# Substitutions in an antibody Fv modeled against a Treponema Hpt domain

The starting design is an antibody Fv whose heavy chain (HC) and light chain (LC) rest against a largely helical surface of an Hpt domain-containing protein from Treponema sp.

Target sequence: MTISDAIQKLMPKPEETLERFSGNQEFLEMFVRKFPEDETIPAVREACQGDDWQKILAAVHTLKGTSGNFGFEALFNACSTVVTAIRAQDYDGARANIPNVLSELDTVCNILAQVE

Starting design: VH: DVQLQESGPSLVKPSQTLSLTCSVTGDFDGNPMWSWIRKFPGNRLEYMGFVFSPTFKFYNPSLKSRISITRDTSKNQYYLDLNSVTTEDTATYYCANFQLTYWGQGTLVTVSA VL: DIVLTQSPATLSVTPGNSVSLSCRASQSVSNRLHWYQQKSHESPRLLIKYATTSVSGIPSRFSGSGSGTDFTLSINSVETEDFGMYFCQQHFILFLTFGGGTKLEIK

Here is the predicted structure of the unmutated complex.
């Protein structure tokens, strides 16, 4: 698929996302292509396998920020749920929602892997 | 509203590392990309670069060997390290978002023996 | 690098008069040219984005025009609070650059 098709699938509000990249479509496309290569991704997967909640918080909060900049709303919301739960010391709630973070992350990465 | 505040030493000796912190408060969406800019005596502005993540960064080519921009998203703090400074690095240093719509107040750093 | 050349370097004006400030780019930057005001001991403030778009909260006496390589910031009926430095800035490429500035001062 084209990068434009992927952006359309992943970004419900593409005009708002574009503004975060100074209205420059070439910036947006360049950075979105690099997202699957971001070291944040393996850091989240590794941290979420363990019980170190400060490590999980740091990794998922970083992914929340990256997903927010790109307007990946489903991934952003999944990350936000886990971050909020950890900050409230609701570790059972955080653990219950980590699969949603990993699933939404896989969805974004799989779509971007299909980009020519 | 977003508010940015630069902090760090006002005087640095030549050959040392200049280290500054940008503290960000207020209502912002996600984890915005933050930049450093400096203004030299004589009113010339120079973009230094930004870092969003380990794979999303840009450094001004003239600074690339000396500059590091890092972050602690849990503290909403962003850091500038500029190695091997000379008197030519004397400037007012600003942090700002990627679009340059929010700026800190700036901090004057003097490089002098 | 994209070089932005601002002229004049200094512009003296009596309050109430109108002025125009010029910014020329060494290559086309499309509409990705922005204007900033910086008063003494203050941070830069965005006035005009994308060459012509007024920023919320900026007085209507400020307007921008141009595209490509030649850009103008116009200030109709200059007020005493308008004195200071004015910079153009391009973000057409990741290595964003600023013009050298125009100092607007009281005549």
């Amino acid at each position: 698929m084209t990068i434009s098709d992927a952006i359309q699938k992943l970004m419900p509000k593409p005009e708002e996302t574009l503004e975060r990249f100074s209205g420059n479509q070439e910036f947006l496309e360049m950075f979105v292509r690099k997202f699957p290569e971001d070291e944040t991704i393996p850091a989240v997967r590794e941290a979420c396998q363990g019980d170190d909640w400060q490590k999980i918080l740091a990794a998922v909060h970083t992914l929340k920020g990256t997903s927010g900049n790109f307007g990946f709303e489903a991934l952003f919301n999944a990350c936000s749920t886990v971050v909020t739960a950890i900050r409230a010391q609701d570790y059972d709630g955080a653990r219950a929602n980590i699969p949603n973070v990993l699933s939404e992350l896989d969805t974004v990465c799989n779509i971007l892997a299909q980009v020519e | 509203d977003v508010q940015l505040q630069e902090s760090g030493p006002s005087l640095v000796k030549p050959s040392q590392t200049l280290s500054l912190t940008c503290s960000v408060t207020g209502d912002f969406d996600g984890n915005p990309m933050w930049s450093w800019i400096r203004k030299f005596p004589g009113n010339r502005l120079e973009y230094m670069g930004f870092v969003f993540s380990p794979t999303f960064k840009f450094y001004n080519p003239s600074l690339k060997s000396r500059i590091s921009i890092t972050r602690d998203t849990s503290k909403n703090q962003y850091y500038l390290d500029l190695n091997s400074v000379t008197t030519e690095d004397t400037a007012t240093y600003y942090c700002a978002n990627f679009q340059l719509t929010y700026w800190g107040q700036g901090t004057l750093v003097t490089v002098s023996a | 690098d994209i070089v932005l050349t601002q002229s004049p370097a200094t512009l003296s004006v009596t309050p109430g008069n109108s002025v125009s400030l010029s910014c020329r780019a060494s290559q086309s930057v499309s509409n990705r040219l922005h204007w900033y005001q910086q008063k003494s001991h203050e941070s830069p403030r965005l006035l005009i984005k994308y060459a012509t778009t007024s920023v919320s909260g900026i007085p209507s006496r400020f307007s921008g025009s141009g595209s490509g390589t030649d850009f103008t910031l116009s200030i109709n009926s200059v007020e005493t609070e308008d004195f200071g430095m004015y910079f153009c800035q391009q973000h057409f490429i990741l290595f964003l650059t600023f013009g050298g500035g125009t100092k607007l001062e009281i005549k």

All structures and binding effects described here are computed, and none has been checked by experiment. Numbering is sequential along each chain and follows no antibody scheme. Residues without an HC or LC prefix belong to the target.

HC M33, HC F50, HC F56, HC F98 and LC L94 cover a hydrophobic patch formed by F21, F27, M30 and F31. Nearby, HC F52 lies against T66, and HC Q99 against R20. The light chain hydrogen-bonds to the S22–N24 loop, and LC K49 forms a salt bridge with E19. This design is the first lead.

## Step 1: HC N31→H + HC F98→N

HC N31→H + HC F98→N is predicted to be damaging. HC N98 trades aromatic packing on F21 and F27 for hydrogen bonds to S22 and the R20 backbone, while HC H31 loses a backbone hydrogen bond to N69. Poorer hydrophobic coverage is a plausible cause, although the two effects are not separated.

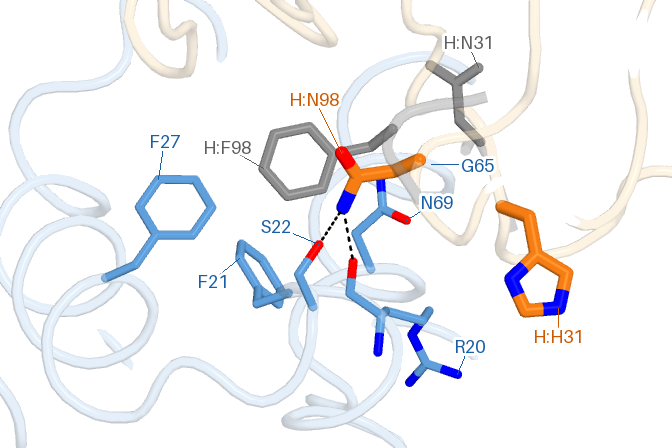
HC N31→H + HC F98→N near F21, S22, F27 and N69, with old side chains in gray, new ones in orange and target residues in blue. Only one of the repeated predictions is pictured each time, with dashes for its possible hydrogen bonds; some don't hold up in repeat predictions, and the text doesn't count them.

## Step 2: HC F52→K + HC T55→R

The prediction for HC F52→K + HC T55→R is severely damaging. In the lead, HC F52 rests on T66 and HC T55 grazes E37. The variant cannot be placed reliably, so its contacts are unknown. Nearby acidic residues seem insufficient to make these two positive charges useful.

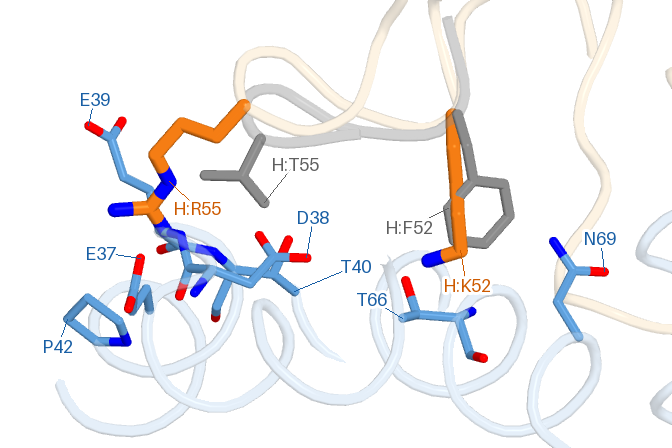
HC F52→K + HC T55→R superposed on the earlier pose, near E37, D38, E39 and T66.

## Step 3: LC R32→L + LC L94→K

LC R32→L + LC L94→K is predicted to be tolerated, without gain, and is not kept. LC L32 replaces a hydrogen bond to the G23 backbone with packing on G23 and N24. LC K94 loses M30 but still meets F27, probably through its aliphatic stem.

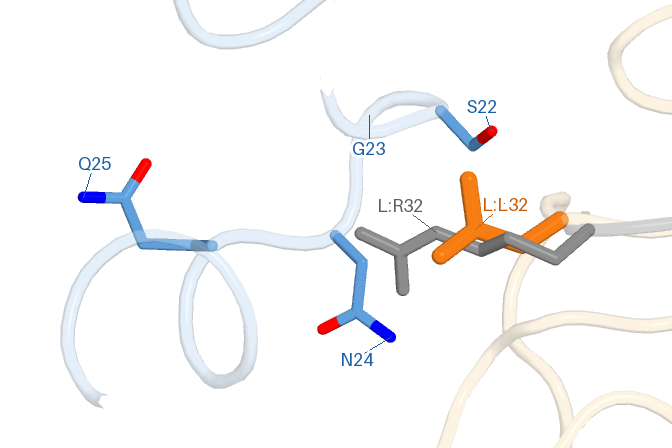
LC R32→L beside S22, G23, N24 and Q25.

## Step 4: HC F50→Y + HC F56→Y

A neutral effect is predicted for HC F50→Y + HC F56→Y, so the lead stands. Both rings stay on F31, and HC Y56 adds contact with F70 and hydrogen bonds to the backbone of F31, K34 and F35. These bonds may only repay the cost of stripping water from the hydroxyl groups.

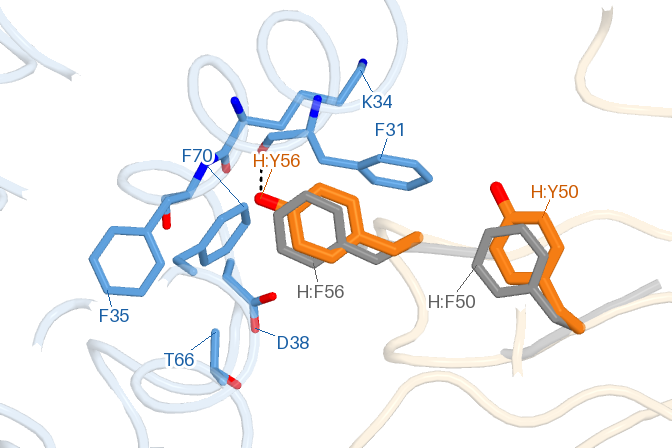
HC F50→Y + HC F56→Y with F31, K34, F35 and F70.

## Step 5: HC P54→S

HC P54→S is predicted to be advantageous and enters the current lead. The proline scarcely reaches E39, whereas serine hydrogen-bonds to it through both backbone and side chain. Proline has neither an amide hydrogen nor a hydroxyl, so supplying these donors to the carboxylate likely explains the gain.

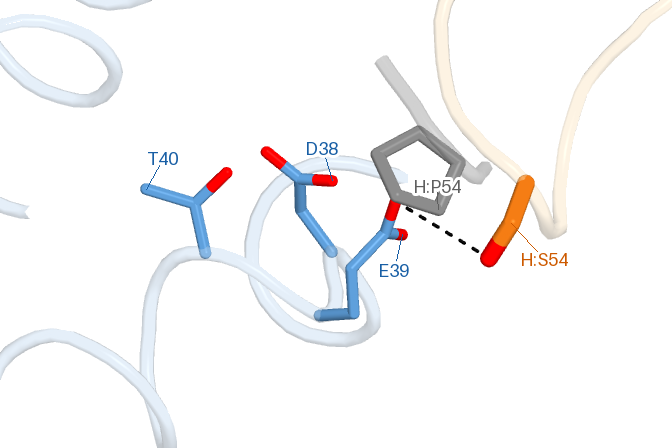
HC P54→S next to D38, E39 and T40.

## Step 6: HC N31→V + HC M33→F

Relative to the new lead, HC N31→V + HC M33→F is predicted to be tolerated, and it is not adopted. HC V31 exchanges a hydrogen bond to T66 for a main-chain one with G65. HC F33 keeps F21 and F31 and extends to N69 and F70, but HC F52 leaves T66. These gains and losses may cancel.

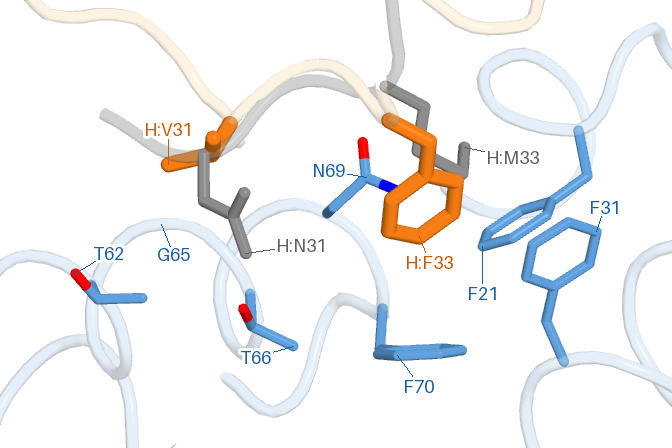
HC N31→V + HC M33→F among F21, F31, G65, T66, N69 and F70.

## Step 7: HC N31→Q + LC H91→F

HC N31→Q + LC H91→F leaves predicted binding essentially unchanged and is set aside. HC Q31 gives up the bond to T66 and bonds to N69 through its backbone. LC F91 loses the S22 hydrogen bond and F27 contact. A new salt bridge between LC R32 and E26 may partly compensate.

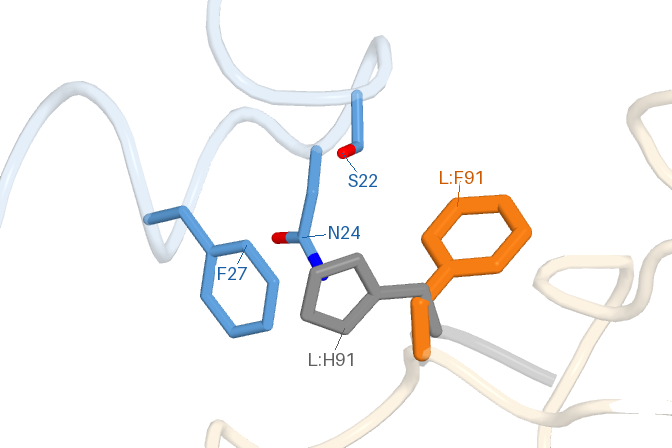
LC H91→F beside S22, N24 and F27.

## Step 8: LC I93→Y

Modeling rates LC I93→Y as damaging. Isoleucine only brushes F27, and tyrosine gains a backbone hydrogen bond to N24. However, HC S54 loses its backbone bond to E39 and LC Y50 comes off S22, suggesting that the larger residue disturbs the fit elsewhere.

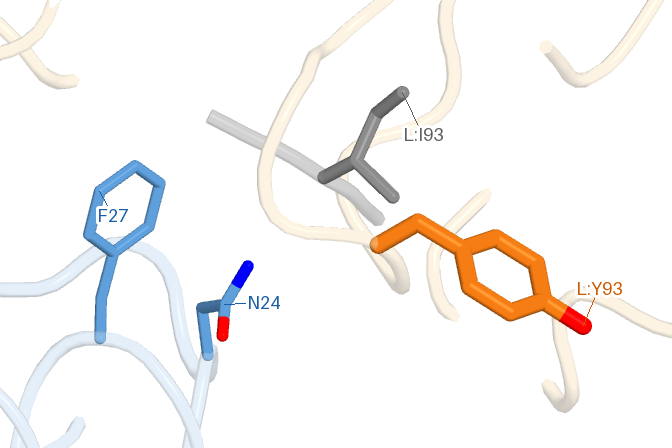
LC I93→Y near N24 and F27.

## Step 9: HC F98→L

HC F98→L is predicted to be damaging. Phenylalanine spans F21, F27 and F31 in the current lead, but leucine reaches only the first two, and HC M33 also loses F31. This aromatic cluster appears to need a broad ring as well as hydrophobicity.

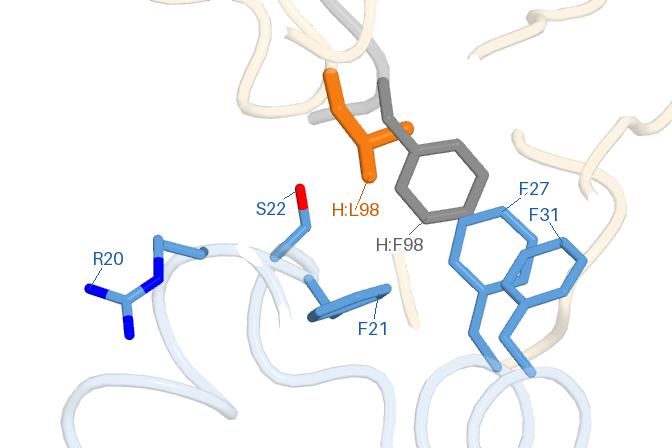
HC F98→L facing F21, F27 and F31.

## Step 10: HC Q99→Y

For HC Q99→Y, the predicted effect is strongly damaging. Glutamine lies against R20 and S22. Tyrosine spreads across E19–S22 and hydrogen-bonds to the backbone of R20 and F21. Meanwhile HC F98 loses F21 and LC Y50 its bond to E19, so the added bulk may displace more valuable interactions.

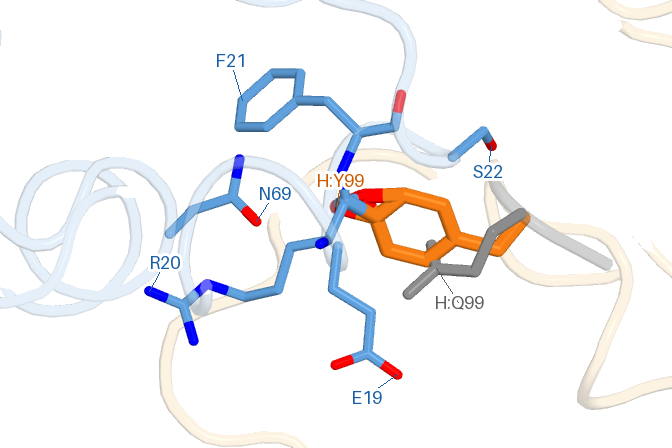
HC Q99→Y alongside E19, R20, F21 and S22.

## Step 11: LC F92→R + LC L94→R

Together, LC F92→R + LC L94→R are expected to be damaging. LC R92 loses the backbone hydrogen bond to N24. LC R94 abandons F27, M30 and F31 for a backbone bond to E26, and the binder shifts on the target. Arginine may suit the hydrophobic patch poorly, but either substitution could be responsible.

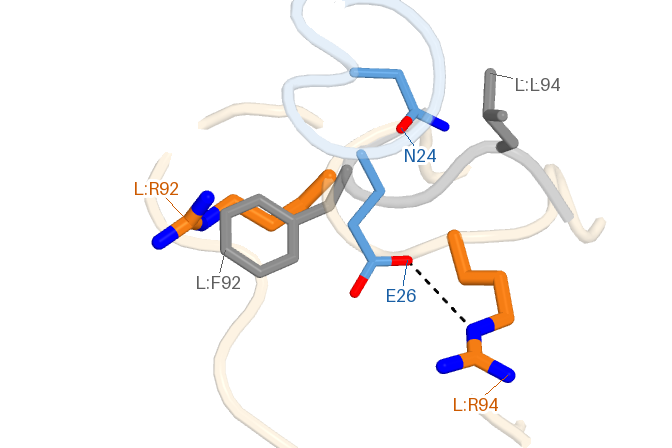
LC F92→R + LC L94→R near N24 and E26, with the earlier binder superposed on the new pose.

## Step 12: HC F52→I + LC R32→P

HC F52→I + LC R32→P is predicted to be damaging. Isoleucine lacks the ring's packing on T66 and F70, and proline loses arginine's hydrogen bond to the G23 backbone. Both make only marginal contact, so insufficient reach is a likely explanation.

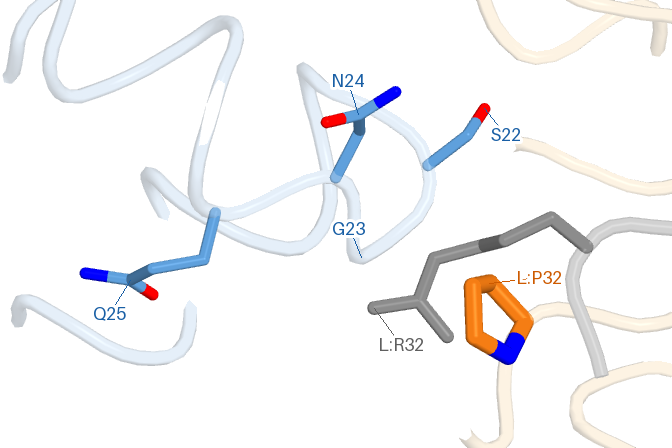
LC R32→P beside S22, G23 and N24.

## Step 13: HC F98→M

A damaging effect is computed for HC F98→M. Methionine retains F27 but lets go of F21 and F31. As with leucine, a nonaromatic side chain seems unable to bridge the cluster.

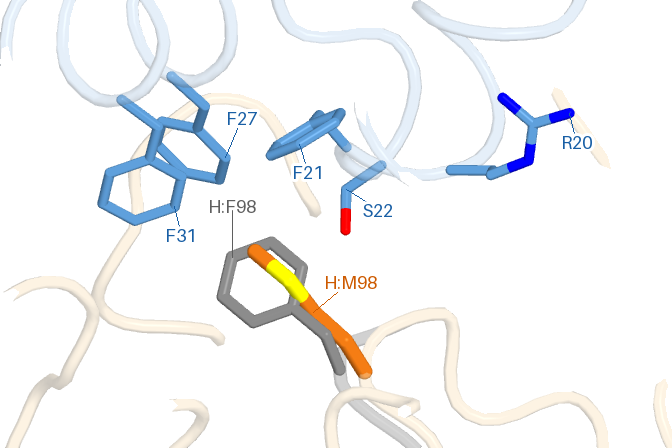
HC F98→M with F21, F27 and F31.

## Step 14: HC S53→K

HC S53→K is predicted to be damaging. Serine sits at the edge of D38 and E39, yet lysine pairs with neither and settles on T66. HC S54 loses its backbone bond to E39 and HC F98 loses F31, perhaps because the long side chain crowds the interface.

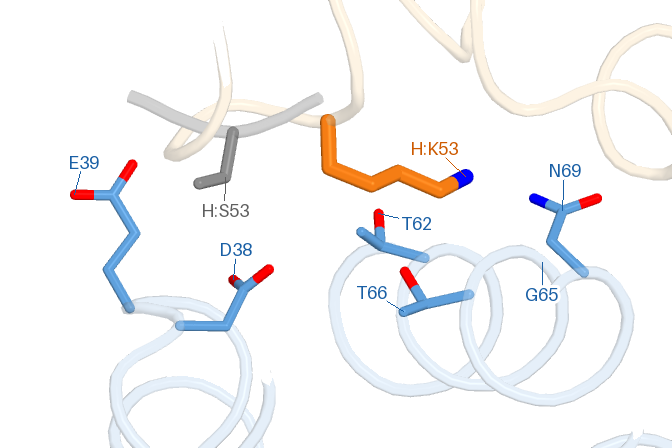
HC S53→K near D38, E39 and T66.

## Step 15: HC G30→R

HC G30→R is predicted to be advantageous and is carried forward. Glycine has only a faint contact with G65. Arginine forms a salt bridge with E73, lies against G68 and F76, and hydrogen-bonds to the G68 backbone, while HC D29 gains a salt bridge with K64. These additions apparently outweigh the nearby positive charge of R20.

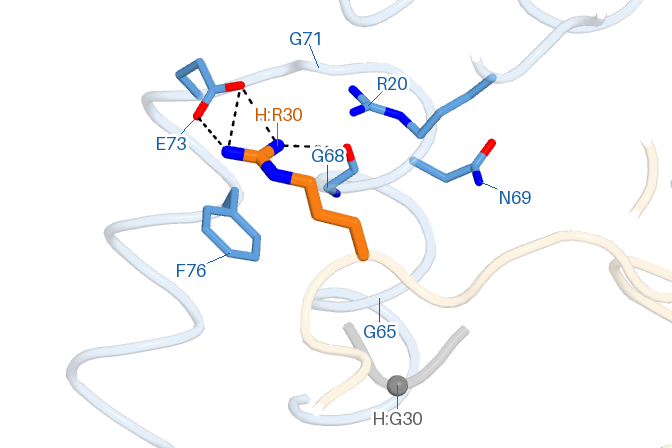
HC G30→R among R20, G68, E73 and F76, with the earlier binder superposed on the new pose.

## Step 16: HC P32→A + LC F92→N

Modeling finds HC P32→A + LC F92→N advantageous, and both join the current lead. Where proline hardly meets N69, alanine rests against it and forms a backbone hydrogen bond. LC N92 preserves the backbone bond to N24. The new N69 interaction is a plausible source of the gain, but neither substitution is tested alone.

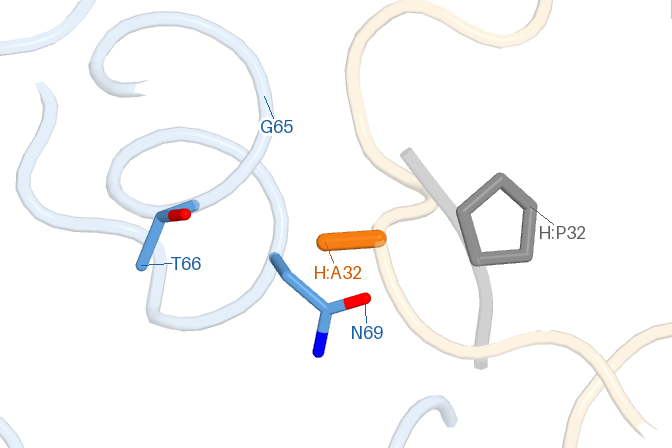
HC P32→A next to G65, T66 and N69.

## Step 17: LC L96→F

LC L96→F is predicted to be tolerated but does not replace the lead. Leucine has no persistent target contact, whereas phenylalanine reaches F27. LC H91 loses F27 in turn, so one contact may simply replace another.

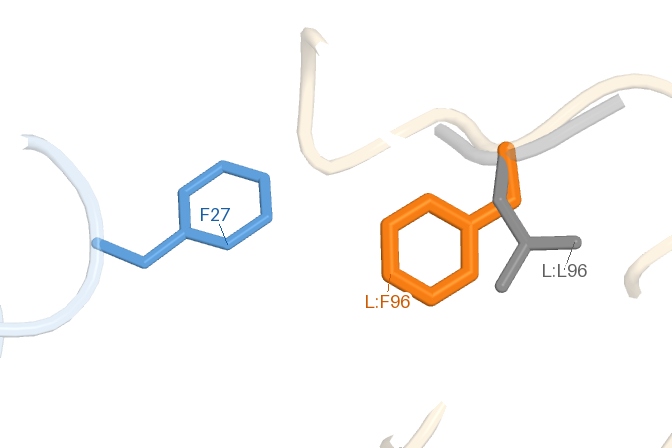
LC L96→F beside F27.

## The final design and what the target favors

The best design carries HC G30→R + HC P32→A + HC P54→S + LC F92→N. It is predicted to bind far better than the starting design, with a confidently modeled interface.

Final design: VH: DVQLQESGPSLVKPSQTLSLTCSVTGDFDRNAMWSWIRKFPGNRLEYMGFVFSSTFKFYNPSLKSRISITRDTSKNQYYLDLNSVTTEDTATYYCANFQLTYWGQGTLVTVSA VL: DIVLTQSPATLSVTPGNSVSLSCRASQSVSNRLHWYQQKSHESPRLLIKYATTSVSGIPSRFSGSGSGTDFTLSINSVETEDFGMYFCQQHNILFLTFGGGTKLEIK

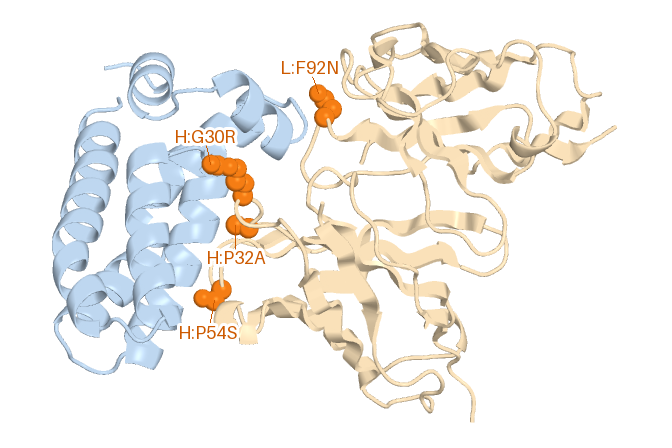
The final complex, with the target in pale blue, the binder in pale orange and side chains that differ from the start as orange spheres.

The predictions favor hydrophobic coverage of F21, F27, M30 and F31 by HC M33, HC F50, HC F56, HC F98 and LC L94. Phenylalanine at HC 98 outperforms both leucine and methionine, while tyrosines are tolerated at HC 50 and HC 56. HC F52, on T66 and F70, also seems worth keeping, although it is only replaced in paired substitutions.

Around this core, the models favor well-placed polar groups: serine at HC 54 for E39, a small neighbor at HC 53, and arginine at HC 30 for E73, beside the HC D29 salt bridge with K64. Alanine at HC 32, bonding to N69 through its backbone, is favored in combination with LC N92. LC K49, LC Y50, LC H91 and the LC 92 backbone hold the E19–N24 segment.

The predictions argue against bulky tyrosine at HC 99 or LC 93, lysine at HC 53, and paired positive charges at HC 52 and HC 55 or at LC 92 and LC 94. New contacts appear most useful when they leave the aromatic core and the bonds to E39 intact.